Scientist: The target is the bacterial sporulation protein YqfC: MPRREMVVESLKLPKDSILGASIVTLTGNTDAFVENYRGIIEYTGDLILLQGKTCKIKICGKRLCIDYYTNEDMKISGLIEQICYL

The starting minibinder, 70 residues long, is: SPRARALLALLRQVAAGHEEARRRLIRKVKESGLSDEEAAAEIQSFFREHGLEIGDDVALSMVPVIRALQ

The predicted pose of the binder on its target:
Amino acid sequence: MPRREMVVESLKLPKDSILGASIVTLTGNTDAFVENYRGIIEYTGDLILLQGKTCKIKICGKRLCIDYYTNEDMKISGLIEQICYL
Amino acid sequence: SPRARALLALLRQVAAGHEEARRRLIRKVKESGLSDEEAAAEIQSFFREHGLEIGDDVALSMVPVIRALQ
């Protein structure tokens, strides 16, 4: 798999392994942008549960909505009350 | 709307590899005379069968989106 041998020297990990960590960027408590998620496990107005590479990301709140998403990135809006890694 | 597009994209992704089942769900929601609550229950069951738990509120919000499909 040539693409998975991204520029990691003898001690470097493939880029996917290092950059595979999910990133959550909050704008106040009303917007979250999630990068590098692997899947959506649960979606309600109170809970969005995402699968990351090594953990799950639990976003709790009120009136939560996925505004848009791609295979890897997602924008969430609403009232965000709690973010937990599981 | 962006939310409507996201909901339709989610339905398509969950149904990947199961296009006949997706089409049957859409037809049932559009053509079977279901109440909003009955249609939402059908949508919710479809998602659960394919591994994604959605809430009643999300399922209800999908009903008008699916009914508006051409």

Where do they meet?

Colleague: Along the target's strands at Ile40 to Thr44 and Cys65 to Tyr69, plus its loop residue Gly45. The binder's first helix lies against target Tyr69, a binder loop pairs backbone to backbone with target Ile41 and Tyr43, and the fourth helix covers target Tyr43 to Gly45. Every structure and effect on binding here is computed, not measured.

Scientist: What do the binder substitutions R3A and V58I do? Loop residue Arg3 rests on target Cys65, and Val58, in the fourth helix, on target Tyr43 and Thr44.

Colleague: The pair is computed to be neutral, so the starting design remains the parent, the one we build on. Ala3 only grazes the target, while Ile58 keeps valine's contacts.

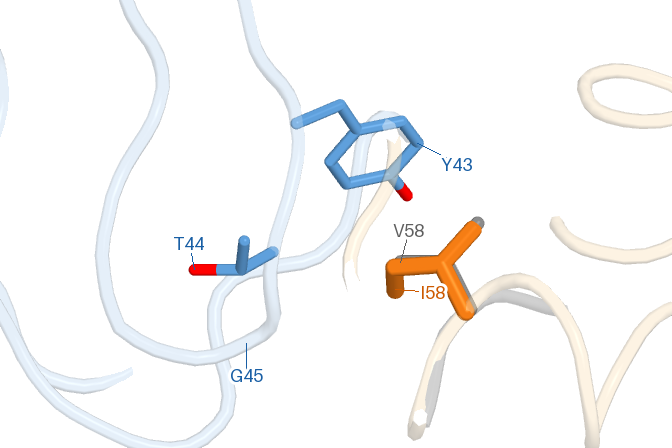
V58I beside target Tyr43, Thr44 and Gly45, with the old side chain gray, the new one orange and the target blue. In every panel, a dashed line is a polar contact in that particular model; only those that persist from model to model count as bonds in the text.

Scientist: And D57N? Asp57, in the fourth helix, hydrogen-bonds to the backbone of target Gly45.

Colleague: That is computed to be strongly unfavorable, and no reliable binding pose emerges. Asparagine is nearly the same size, so the carboxylate probably matters, perhaps as a better acceptor for a backbone NH.

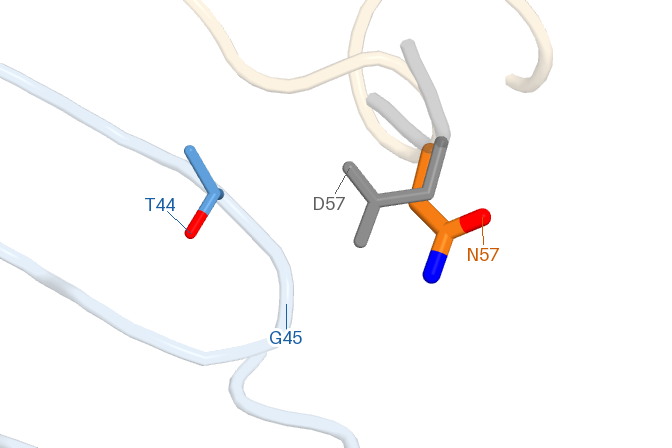
D57N superimposed on the parent's pose, near target Thr44 and Gly45.

Scientist: What about E53R with V58I? Loop residue Glu53 pairs with the backbone of target Ile41 and Tyr43 and leans on Glu42, while Val58 touches target Tyr43 and Thr44.

Colleague: This design is computed to be favorable and becomes the parent. Both positions keep their contacts, and Arg53 adds a salt bridge to target Glu42. Replacing like charges with opposite ones is a plausible reason, though neither substitution appears alone.

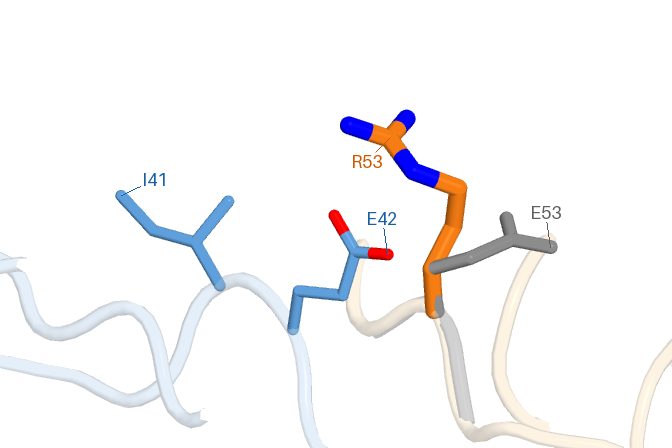
E53R with target Ile41 and Glu42.

Scientist: Suppose we combine L52M and I58H. Leu52, in the loop, lies across target Ile40, Ile41 and Glu42, and Ile58 against target Tyr43 and Thr44.

Colleague: The computed effect is very unfavorable. Met52 retains only target Ile40. His58 keeps its neighbors, reaches target Cys65 and bonds to the backbone of target Leu64, but binder Asp57 loses its bond to target Gly45. The gains apparently cannot repay the losses.

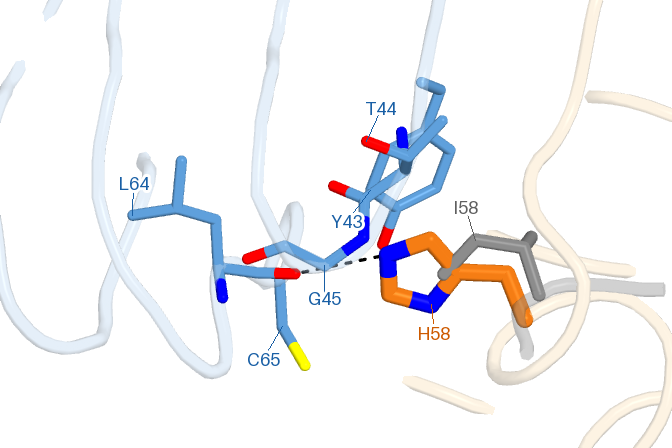
I58H among target Tyr43, Thr44, Gly45, Leu64 and Cys65.

Scientist: How about A9V, R53V and D57N? Ala9, in the first helix, makes a backbone hydrogen bond to target Tyr69. Arg53 has its strand pairing and salt bridge, and Asp57 holds target Gly45.

Colleague: Together they are computed to be highly unfavorable, with no dependable pose. D57N was damaging alone and may suffice here, so we learn little about either valine.

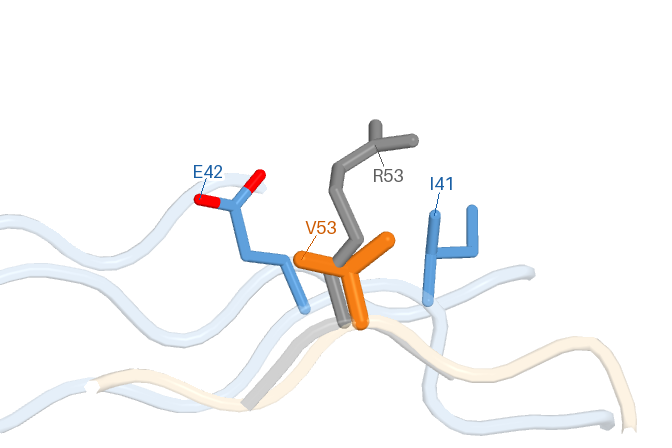
R53V overlaid on the parent's pose, by target Ile41 and Glu42.

Scientist: Take R3I, A6V and A9W. Arg3 contacts target Cys65, Ala6 in the first helix brushes target Ile66 through Tyr69, and Ala9 bonds to that tyrosine.

Colleague: This combination is computed to be unfavorable. Ile3 has no lasting contact, Val6 meets target Ile66 and Tyr69, and Trp9 spreads over target Tyr37, Ile40 and Tyr69. Meanwhile binder Leu10 and Gln13 lose their hold on Tyr69, suggesting that the added bulk displaces the helix.

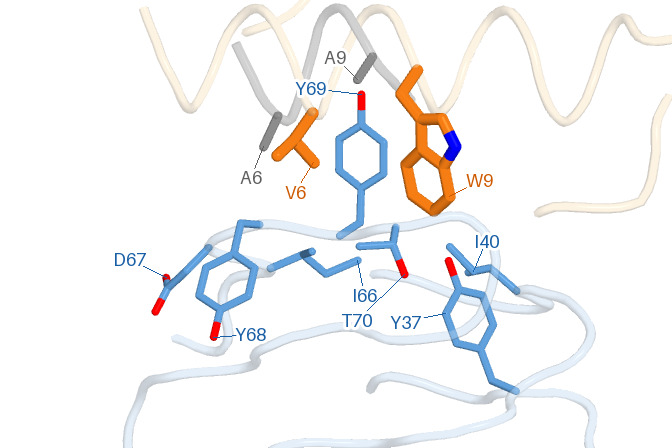
A6V and A9W with target Tyr37, Ile40 and Ile66 through Thr70.

Scientist: What of A9I, Q13F and I54Q? Ala9 and Gln13, on the same helix, both hydrogen-bond to target Tyr69, and loop residue Ile54 just skims target Tyr43.

Colleague: They are computed to be markedly unfavorable, and the binder cannot be placed with confidence. Phenylalanine cannot make glutamine's side-chain hydrogen bond, but any of the three could be responsible.

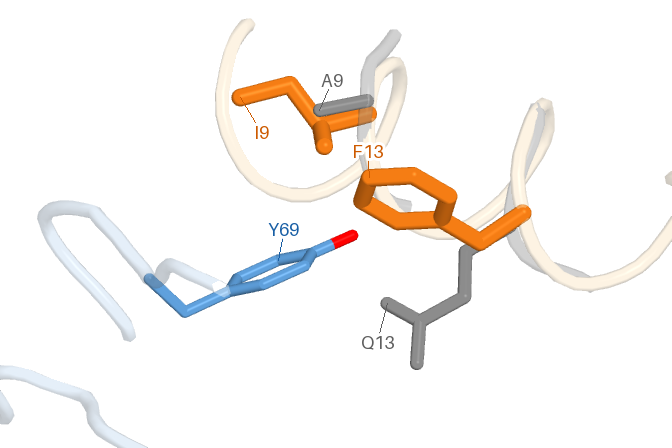
Q13F and A9I laid over the parent's pose, around target Tyr69.

Scientist: And A6F alone, where alanine lightly touches target Ile66 through Tyr69?

Colleague: It is computed to be strongly unfavorable, leaving no trustworthy pose. The helix probably passes too close to the strand to fit an aromatic ring.

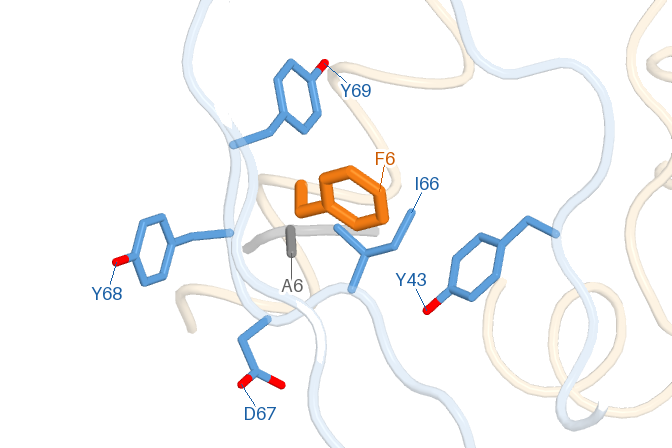
A6F with target Tyr43 and Ile66 through Tyr69.

Scientist: Consider A9S, L52F and D57E. Ala9 bonds to target Tyr69, Leu52 covers target Ile40 through Glu42, and Asp57 bonds to target Gly45.

Colleague: The result is computed to be very unfavorable. Yet Ser9 and Glu57 preserve those hydrogen bonds. Phe52 trades target Glu42 for Tyr43, which binder Leu10 stops touching, and binder Ala6 settles on target Tyr69. The ring may crowd out Leu10, but the contacts don't clearly explain so large a drop.

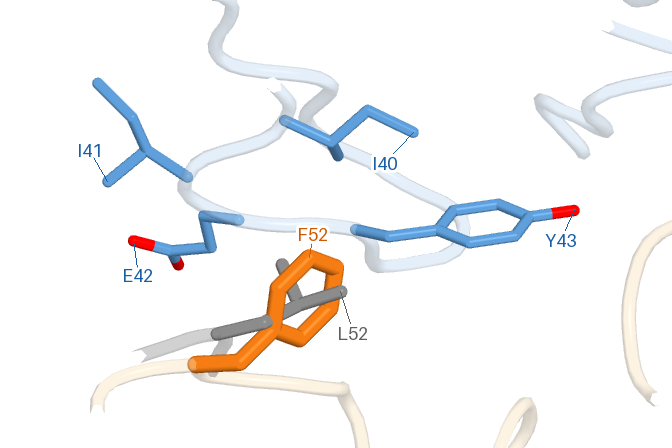
L52F against target Ile40 through Tyr43.

Scientist: What does G55Q do? This loop glycine pairs with the backbone of target Tyr43.

Colleague: Glutamine there is computed to be highly unfavorable, and the pose becomes uncertain. The pairing may require a backbone shape or a close approach that glycine allows and a side chain hinders.

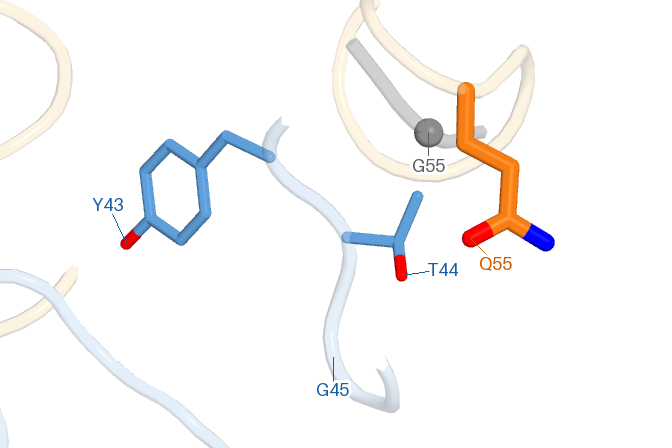
G55Q near target Tyr43, Thr44 and Gly45.

Scientist: And R3P, replacing the arginine that rests on target Cys65?

Colleague: Proline is computed to be favorable, and it joins the parent. Pro3 sits against target Asp67, while binder Pro2 takes over Cys65. Consecutive prolines may stiffen the binder's tip in a shape that suits this strand.

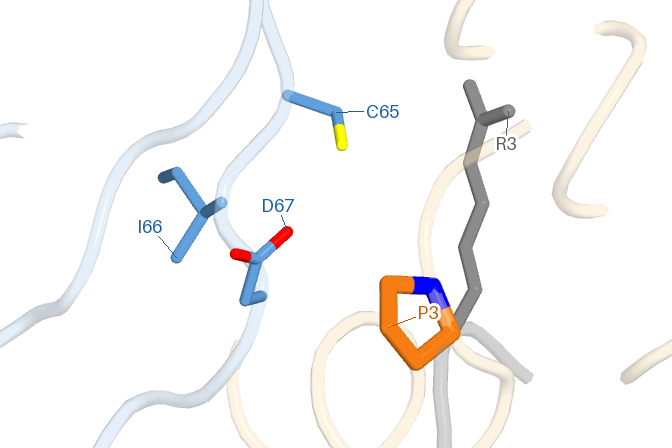
R3P alongside target Cys65, Ile66 and Asp67.

Scientist: In this parent Ala9 lies against target Tyr69. How does A9M fare?

Colleague: It is computed to make essentially no difference, so alanine stays. Met9 touches Tyr69 and makes a backbone hydrogen bond to it, while binder Gln13 stops packing there. Those changes may cancel.

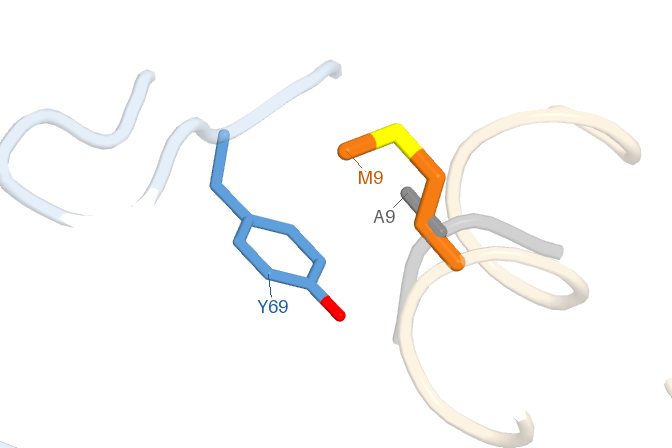
A9M next to target Tyr69.

Scientist: What about A6V with L52R? Ala6 grazes target Ile66 through Tyr68, and Leu52 covers target Ile40 through Glu42.

Colleague: That design is computed to be strongly unfavorable, without a convincing pose. Val6 allowed a pose earlier, so I suspect the charge placed beside the target's isoleucines, though the two substitutions aren't separated.

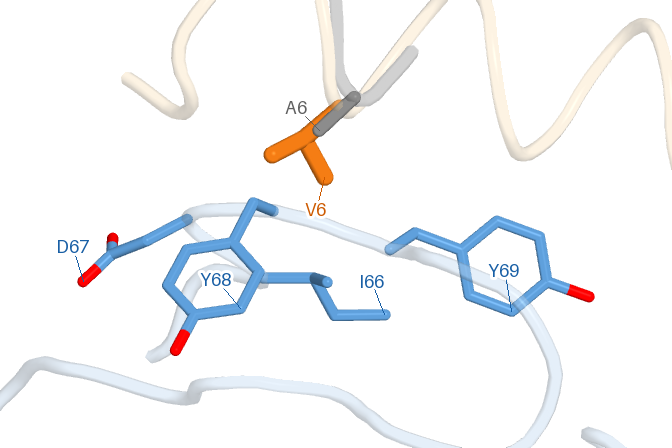
A6V superimposed on the parent's pose, facing target Ile66 through Tyr69.

Scientist: And P2Q, at the loop proline touching target Cys65?

Colleague: The computed effect is unfavorable. Gln2 hardly reaches target Asp67 and Tyr68, and binder Pro3 shifts from target Asp67 to Cys65. Covering both spots seems to depend on having both prolines.

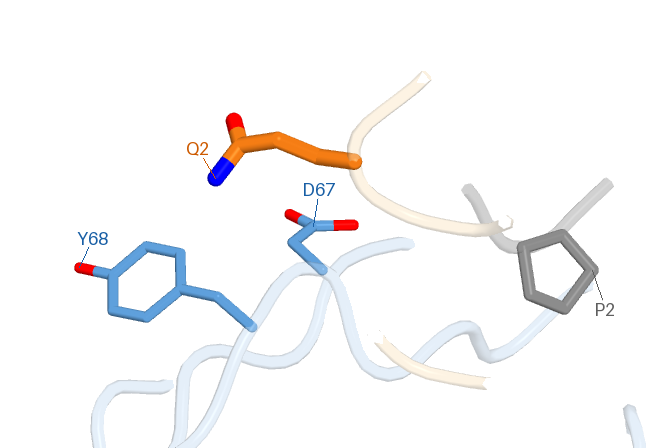
P2Q near target Asp67 and Tyr68, with the parent laid onto the new pose.

Scientist: Suppose we make P3D, R53I and I58S. Pro3 touches target Asp67, Arg53 pairs with the strand and bridges to target Glu42, and Ile58 covers target Tyr43 and Thr44.

Colleague: The trio is computed to be very unfavorable, and no pose is reliable. Asp3 might repel target Asp67, isoleucine cannot form the salt bridge, and serine offers little nonpolar surface. Their individual shares are unknown.

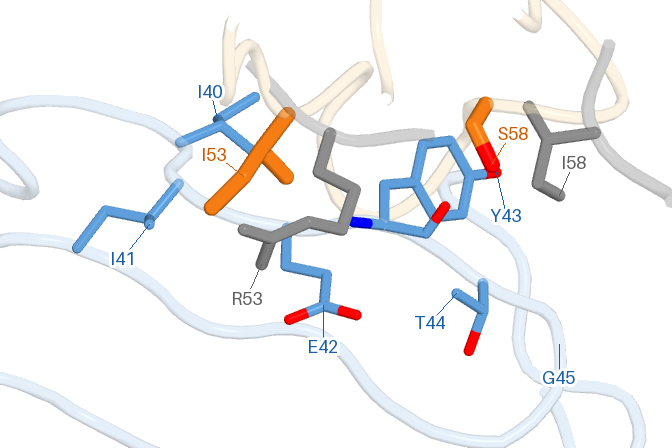
R53I and I58S overlaid on the parent's pose, along target Ile40 through Gly45.

Scientist: What happens with A6S, R22E and H50N? Ala6 skims target Ile66 through Tyr68. Arg22 and His50, in the binder's second and third helices, have no stable target contact.

Colleague: This set is computed to be favorable, and all three carry forward. Ser6 hydrogen-bonds to the backbone of target Ile66, Glu22 and Asn50 stay off the interface, and binder Gln13 loses its bond and packing with target Tyr69. A small hydroxyl plausibly suits the narrow gap, but the other substitutions could contribute indirectly.

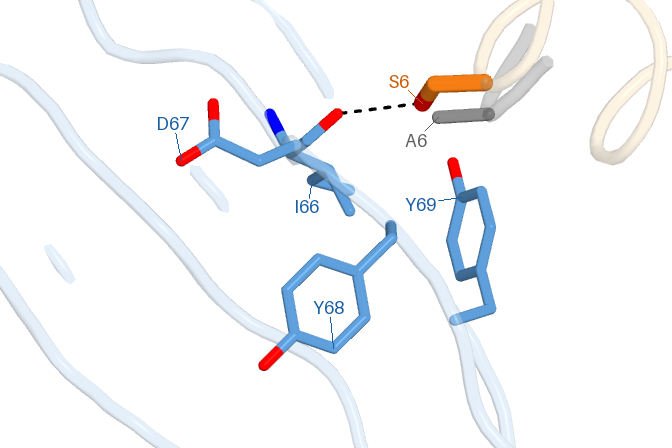
A6S beside target Ile66 through Tyr69.

Scientist: And Q13D? Gln13 now only brushes target Tyr37.

Colleague: Aspartate is computed to be favorable and is kept. Asp13 restores both hydrogen bonding and packing with target Tyr69. Its shorter, charged side chain may be better placed to accept a bond from the tyrosine.

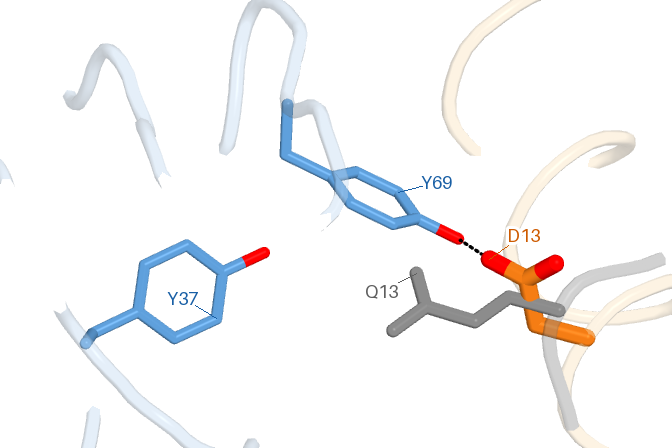
Q13D with target Tyr37 and Tyr69.

Scientist: Which design comes out best overall?

Colleague: That one, carrying R3P, A6S, Q13D, R22E, H50N, E53R and V58I. It is computed to be far more favorable than the start, with a confidently predicted interface: SPPARSLLALLRDVAAGHEEAERRLIRKVKESGLSDEEAAAEIQSFFRENGLRIGDDIALSMVPVIRALQ

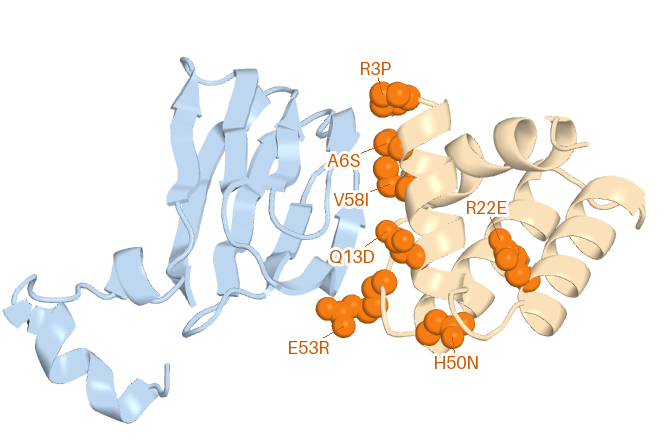
The whole final complex, with the target pale blue, the binder pale orange and side chains that differ from the start as orange spheres.

Scientist: So what does this target want from a binder?

Colleague: Along target Ile40 to Gly45, the predictions favor a backbone-paired binder loop with leucine at 52, arginine at 53 opposite target Glu42, and glycine at 55, followed by aspartate at 57 and isoleucine or valine at 58. Along target Cys65 to Tyr69, they favor binder prolines at 2 and 3, a small residue such as serine at 6, and Ala9, Leu10 and Asp13 gathered around the tyrosine, with methionine tolerated at 9.

They argue against phenylalanine at 6, glutamine at 2 or 55, and asparagine at 57. Replacing Leu52 or making position 58 polar also looks risky, though that evidence comes only from combined substitutions. Extra contacts tend not to help the predicted binding when they cost the existing hold on target Tyr43 or Gly45.